Side-chain substitutions in a minibinder against a Brevundimonas plasmid stabilization system protein

The target, a plasmid stabilization system protein from Brevundimonas: MGRSPAGAGGPDEAETRRAVVILTVSDQARRDIDAQIDWLAKRSPASAERALDAILSTFDLLQDFPLLGNETERGWREKKVEFGRDGYVICYVVRPADLFVVRFFHPRQDRGETGVES

The starting 86-residue minibinder: ESSAARVRRFLRRRRRHASEITLTVSISGGTATITVRVRDDDDDDDDELVVEVPSSGAAAAVREFLRALGEEGAPEFTLTIRRVPR

Modelled complex:
Amino acid sequence: MGRSPAGAGGPDEAETRRAVVILTVSDQARRDIDAQIDWLAKRSPASAERALDAILSTFDLLQDFPLLGNETERGWREKKVEFGRDGYVICYVVRPADLFVVRFFHPRQDRGETGVES
Amino acid sequence: ESSAARVRRFLRRRRRHASEITLTVSISGGTATITVRVRDDDDDDDDELVVEVPSSGAAAAVREFLRALGEEGAPEFTLTIRRVPR
Repeated sequence: MGRSPAGAGGPDEAETRRAVVILTVSDQARRDIDAQIDWLAKRSPASAERALDAILSTFDLLQDFPLLGNETERGWREKKVEFGRDGYVICYVVRPADLFVVRFFHPRQDRGETGVES
Repeated sequence: ESSAARVRRFLRRRRRHASEITLTVSISGGTATITVRVRDDDDDDDDELVVEVPSSGAAAAVREFLRALGEEGAPEFTLTIRRVPR
């Protein structure tokens, strides 16, 4: 039985669907992810699978909480993917219709930092 | 036929005219459903590929989609992930 303001087959599905934020993954971010996963897969297929699982779980989290990533001077937000010792970073911009994933990197490799600085 | 081969063949036939490529990953219990949808601005119908794998294979299936997408030269795709509780 539907609710008082809505009948059976009412707007519940549409409202729920509109509450879910869409992710748009740029080609560069896709290439970034693929490179990291390929590197892991050559050493441990099981680790590559777990890393991608962690990445997907973090995307899922961002769909619910788009503002979890920290704002940066580069004009995008960064959300850490929990995996292994260092994890990864999803770089994205919040747009009116979606989250646009710009880049994806391993923290020490892509931030200009060296082992000396950490 | 592997999920990667199915995805590559599906995209190869449609990539040249695609205006939108959508990946939906739905995980419910022991099963993951991977849906690839392609829309062409000149066509009023969406083409769709649905692959069902065990939940433990979801990451591997998504990895094969990412590789296939790169091989077919798509510039971007949209992603929706659903983890349905039990």

The binder's fourth strand pairs with the target strand carrying Leu23 and Val25, while its second helix lies against the target's helices. Below, substituted residues belong to the binder and their contact partners to the target. Every structure and binding effect here is computed, not measured.

1. Tryptophan goes in place of Arg67, which salt-bridges Asp38; serine in place of Leu69, which touches Arg30; and leucine in place of Ile81, which meets Leu56, Phe59 and Asp60. Which is predicted to bind more tightly, variant or start? The start, by far. The variant has no reliable bound position, and no single substitution can be blamed.

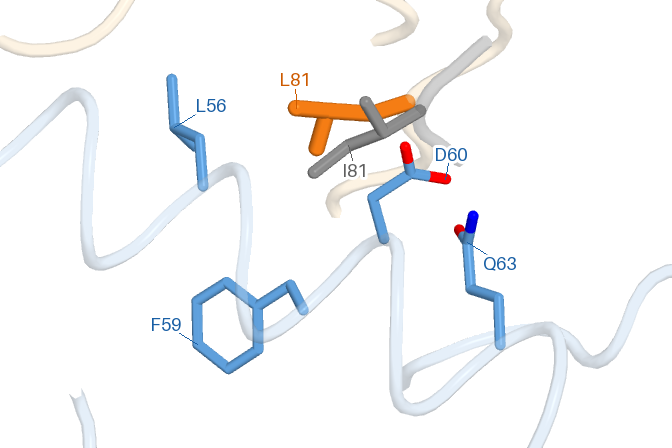
Leucine in place of Ile81, overlaid on the earlier pose, with the old side chain gray, the new orange, and target Leu56, Phe59, Asp60 and Gln63 blue. Here and below, any dashes link polar atoms that lie close in one sampled model; a bond that most other predictions lack is treated as absent in the text.

2. Strand residue Leu79 touches Leu23, Val25 and Phe59. Should alanine in its place be prioritized? No, predicted binding falls. The backbone hydrogen bond to Leu23 survives, but all three packing contacts vanish, suggesting that this hydrophobic patch needs more than a methyl group.

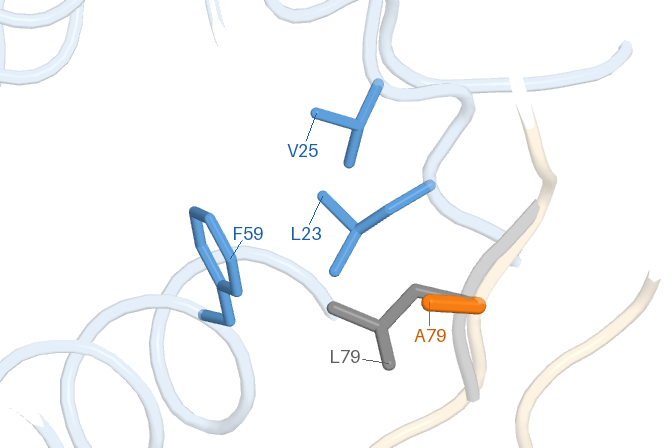
Alanine in place of Leu79, beside target Leu23, Val25 and Phe59.

3. Further along the strand, Arg83 hydrogen-bonds to Ser57 and salt-bridges Asp60. Does glycine in its place give better affinity? No, predicted affinity is about equal. Glycine makes no lasting contact, so those polar links may gain little over interactions with water.

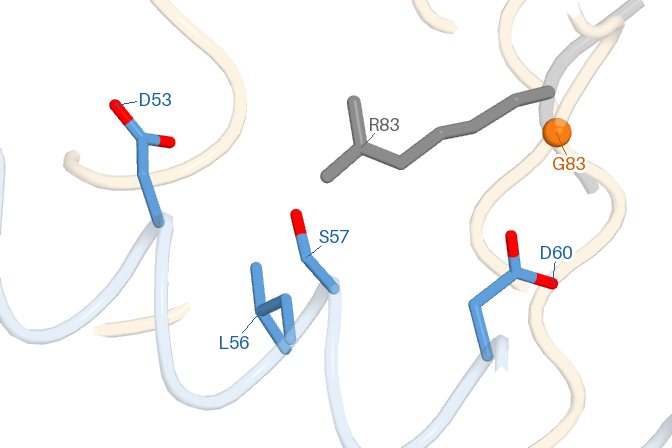
Glycine in place of Arg83, near target Ser57 and Asp60.

4. The second helix takes threonine in place of Ala59, which touches Glu49 and Leu52; phenylalanine in place of Leu66, which meets Arg30; and proline in place of Arg67, the partner of Asp38. Is predicted binding diminished? Yes, greatly. No dependable complex emerges. Proline may disrupt the helix, though its effect is not isolated.

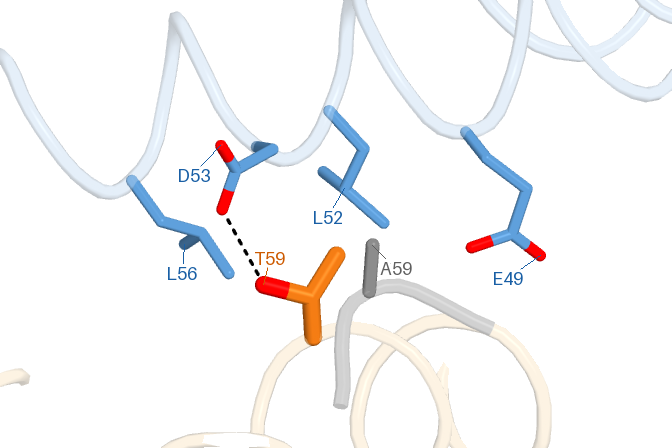
Threonine in place of Ala59, near target Glu49 and Leu52.

5. Strand residue Phe77 pairs its backbone with Val25 and rests against Val25 and Arg30. Does tryptophan in its place enhance predicted binding? No, it drops sharply. The binder cannot be placed with confidence, perhaps because the larger ring does not fit between the target's strand and helix.

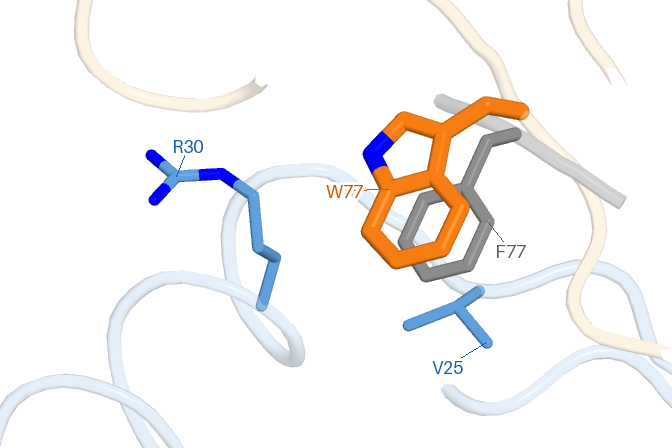
Tryptophan in place of Phe77, overlaid on the earlier pose beside target Val25 and Arg30.

6. Ile81 touches Leu56, Phe59 and Asp60 and has a backbone hydrogen bond to Gln63. Does glutamine in its place weaken or strengthen the modelled grip? It weakens it severely. The bound arrangement becomes uncertain; a polar amide probably suits the hydrophobic Leu56 and Phe59 poorly.

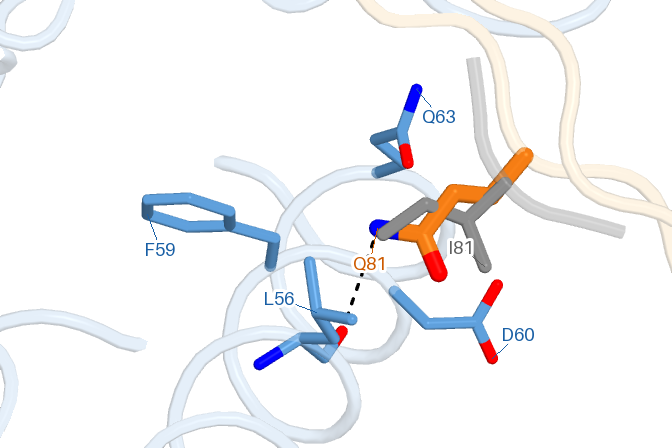
Glutamine in place of Ile81, near target Leu56, Phe59, Asp60 and Gln63.

7. Glutamine goes in place of Asp47, a third-strand residue with no lasting target contact. Which is predicted to bind more tightly, variant or start? The variant, which becomes the best design so far. Gln47 also stays off the interface, but binder Gly73 gains a backbone hydrogen bond to Asp27. The effect seems indirect, possibly through reduced repulsion in a very acidic stretch of the binder.

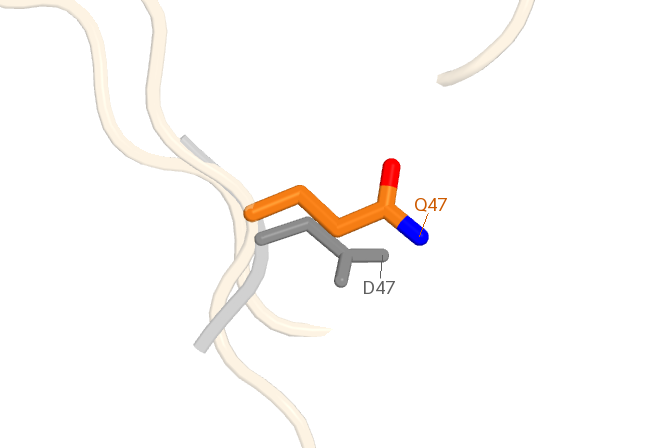
Glutamine in place of Asp47, with no target residue close enough to show.

8. Glycine goes in place of Glu20 and proline in place of Ala60, both off the interface, with isoleucine in place of Leu79, which touches Leu23 and Phe59. Does this variant deserve priority? No, computed binding falls. Ile79 keeps those contacts and Pro60 reaches Glu49, but binder Leu66 loses Arg30. Proline may distort the helix, although any of the three could contribute.

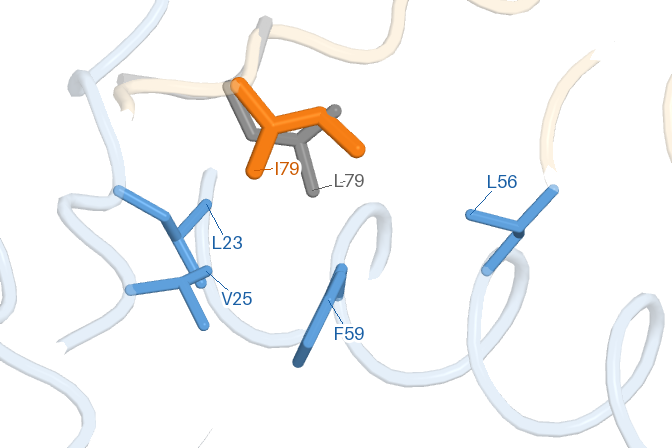
Isoleucine in place of Leu79, near target Leu23, Val25 and Phe59.

9. Does valine in place of Ile81, against Leu56, Phe59 and Asp60, improve affinity? No, predicted affinity is about equal, so isoleucine stays. Valine loses Phe59 while binder Leu79 picks up Val25, which may compensate.

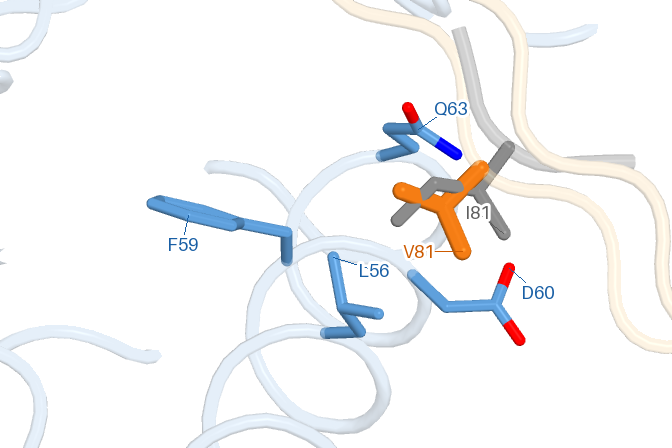
Valine in place of Ile81, near target Leu56, Phe59 and Asp60.

10. Strand residue Thr80 only grazes Val20 and Gln63. Is predicted binding diminished with leucine in its place? Yes. Leucine settles against Val20, but binder Leu66 and Gly73 lose their backbone hydrogen bonds to Arg30 and Asp27. The added bulk may cost more than its contact earns.

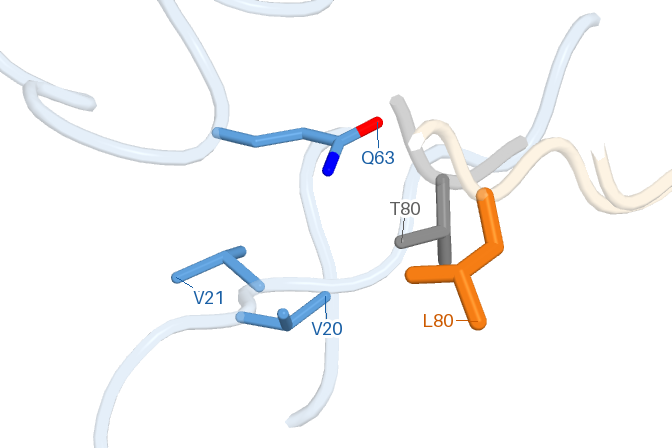
Leucine in place of Thr80, near target Val20, Val21 and Gln63.

11. Helix residue Leu66 lies against Arg30 and Ile33, with a backbone hydrogen bond to Arg30. Does tryptophan in its place enhance binding? No, predicted binding is far weaker. Tryptophan touches both residues but loses the hydrogen bond, and binder Leu69 loses Arg30, as though the large ring displaces the helix.

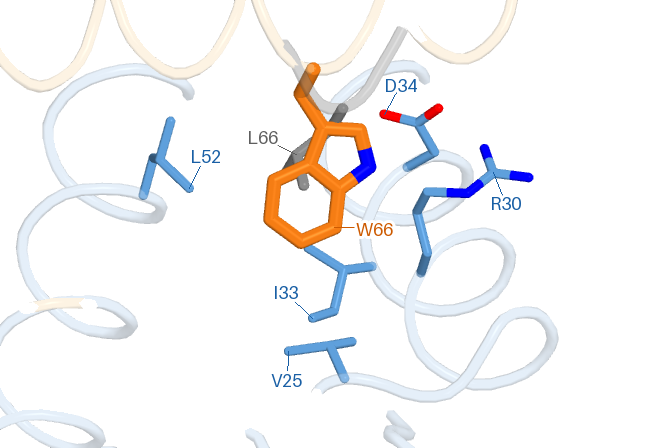
Tryptophan in place of Leu66, near target Arg30 and Ile33.

12. Glutamine goes in place of Glu71, which has a backbone hydrogen bond to Arg31; arginine in place of Glu76, which touches Thr24; and tryptophan in place of Phe77, against Val25 and Arg30. Is the expected grip weaker or stronger? Much weaker. No trustworthy complex results. Tryptophan alone does this in step 5, so the two loop substitutions cannot be judged.

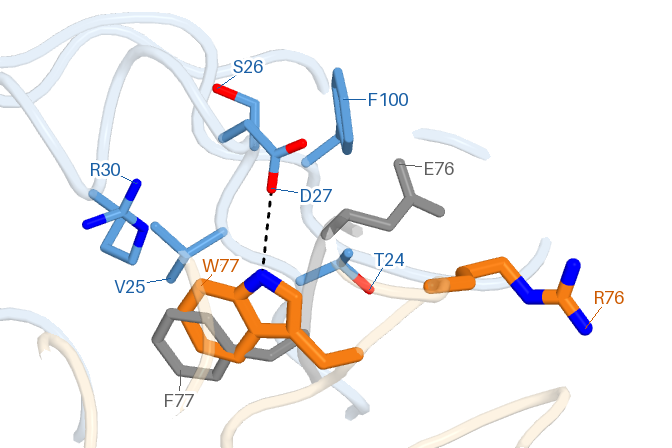
Tryptophan in place of Phe77 and arginine in place of Glu76, near target Thr24, Val25 and Arg30.

13. The fourth strand takes serine in place of Thr80, which brushes Val20 and Gln63; valine in place of Ile81, against Leu56, Phe59 and Asp60; and lysine in place of Arg83, which salt-bridges Asp60. Which is predicted to bind more tightly, this variant or the best design so far? The variant, so all three carry forward alongside Gln47. Ser80 grazes Gln63, Val81 keeps Leu56 and Asp60, and Lys83 hydrogen-bonds to Ser57 and makes a backbone hydrogen bond to Asp60. Binder Leu79 gains Val25. Smaller side chains may together seat the strand better, but none earns sole credit.

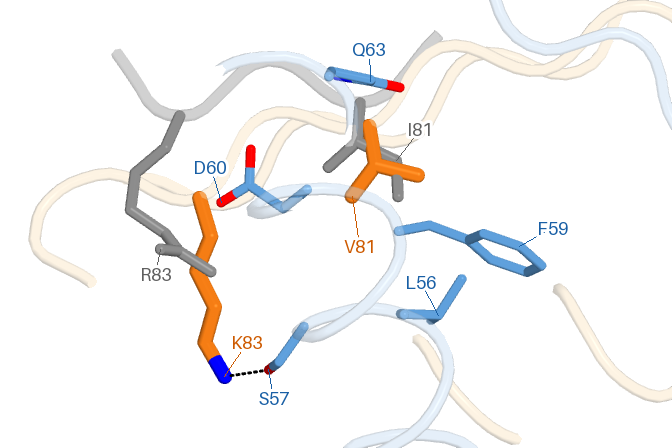
Valine in place of Ile81 and lysine in place of Arg83, near target Leu56, Ser57 and Asp60.

14. Alanine goes in place of His17, in a loop off the interface; lysine in place of Arg67, now just brushing Asp34 and Asp38; and leucine in place of Ser80, which grazes Gln63. Should this variant be prioritized? No, predicted binding falls. Lys67 salt-bridges Asp38, yet Leu80 makes only glancing contacts and, given step 10, may be the liability.

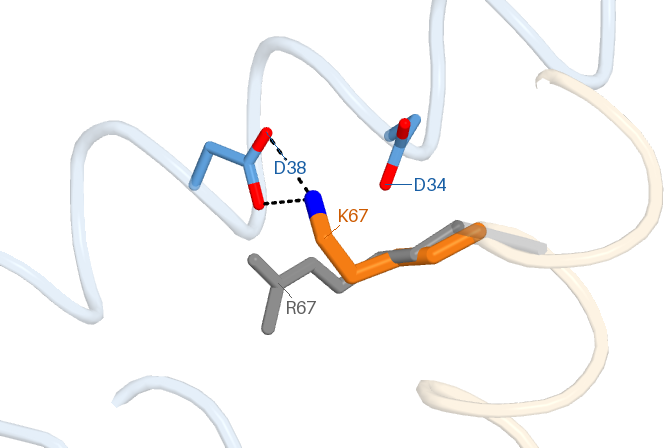
Lysine in place of Arg67, near target Asp34 and Asp38.

15. Does valine in place of Leu69, which rests on Arg30, give better affinity? No, predicted affinity is poorer. Valine still touches Arg30, and binder Pro75 gains a backbone hydrogen bond to Asp27, so contacts do not explain the loss. Valine's lower helix propensity might.

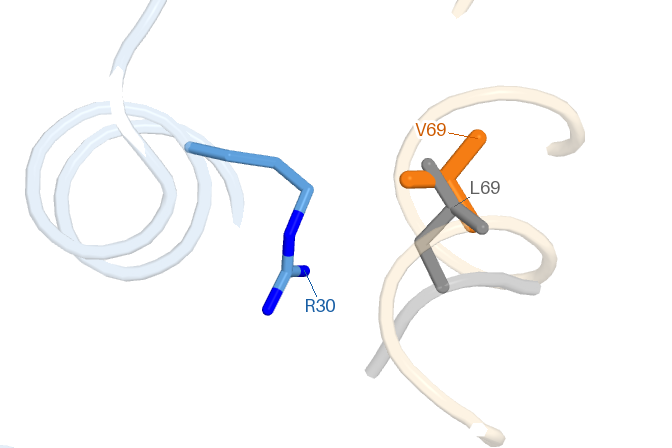
Valine in place of Leu69, beside target Arg30.

16. Ser80 lightly brushes Gln63. Is computed binding diminished by leucine in its place, with nothing else changed? Yes. Leucine only skims Val20 and Gln63, and other contacts hold. The cause is unclear, but all three Leu80 variants point toward a small polar residue here.

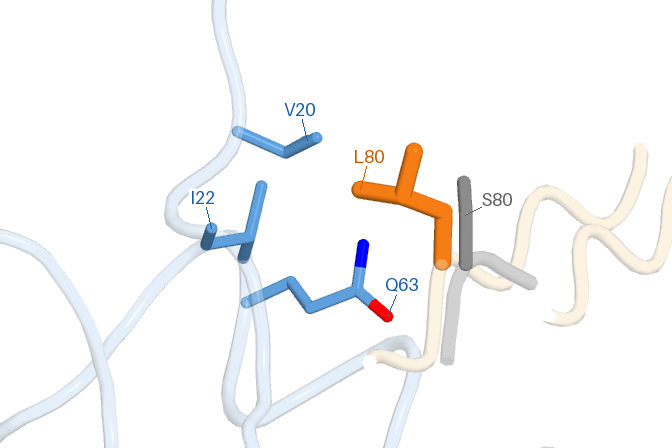
Leucine in place of Ser80, near target Val20, Ile22 and Gln63.

17. Val81 touches Leu56 and Asp60. Does isoleucine in its place enhance predicted binding? No, it falls steeply. Isoleucine regains Phe59, but binder Leu66 stops packing against Arg30 and Lys83 loses its backbone hydrogen bond to Asp60. Since valine and isoleucine tie in step 9, the preference probably depends on the binder's residues at 80 and 83.

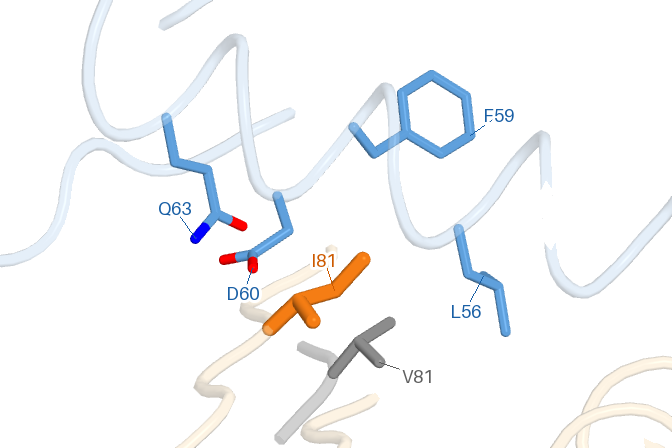
Isoleucine in place of Val81, near target Leu56, Phe59 and Asp60.

The best design overall comes from step 13 and carries Gln47, Ser80, Val81 and Lys83. Its interface is confidently modelled, and it is predicted to bind better than the start.

Its sequence: ESSAARVRRFLRRRRRHASEITLTVSISGGTATITVRVRDDDDDDDQELVVEVPSSGAAAAVREFLRALGEEGAPEFTLSVRKVPR

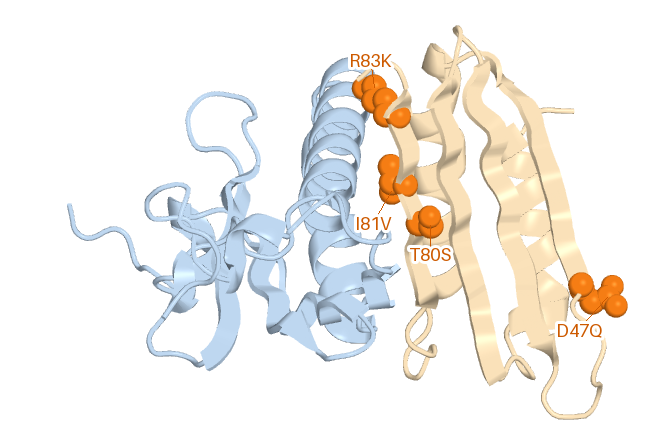
The final complex, with the target pale blue, the binder pale orange, and side chains that differ from the start as orange spheres.

The predictions favor a binder strand that pairs with target Leu23 and Val25 and presents closely fitted hydrophobic side chains: phenylalanine at 77, leucine at 79, and valine at 81 when accompanied by Ser80 and Lys83. On the helix, they favor leucines at 66 and 69 against target Arg30, and away from the interface, glutamine over aspartate at 47. A salt bridge from position 83 appears dispensable. They disfavor tryptophan at 66 or 77, valine at 69, alanine at 79, leucine at 80, glutamine at 81 and, less certainly, proline in the binding helix.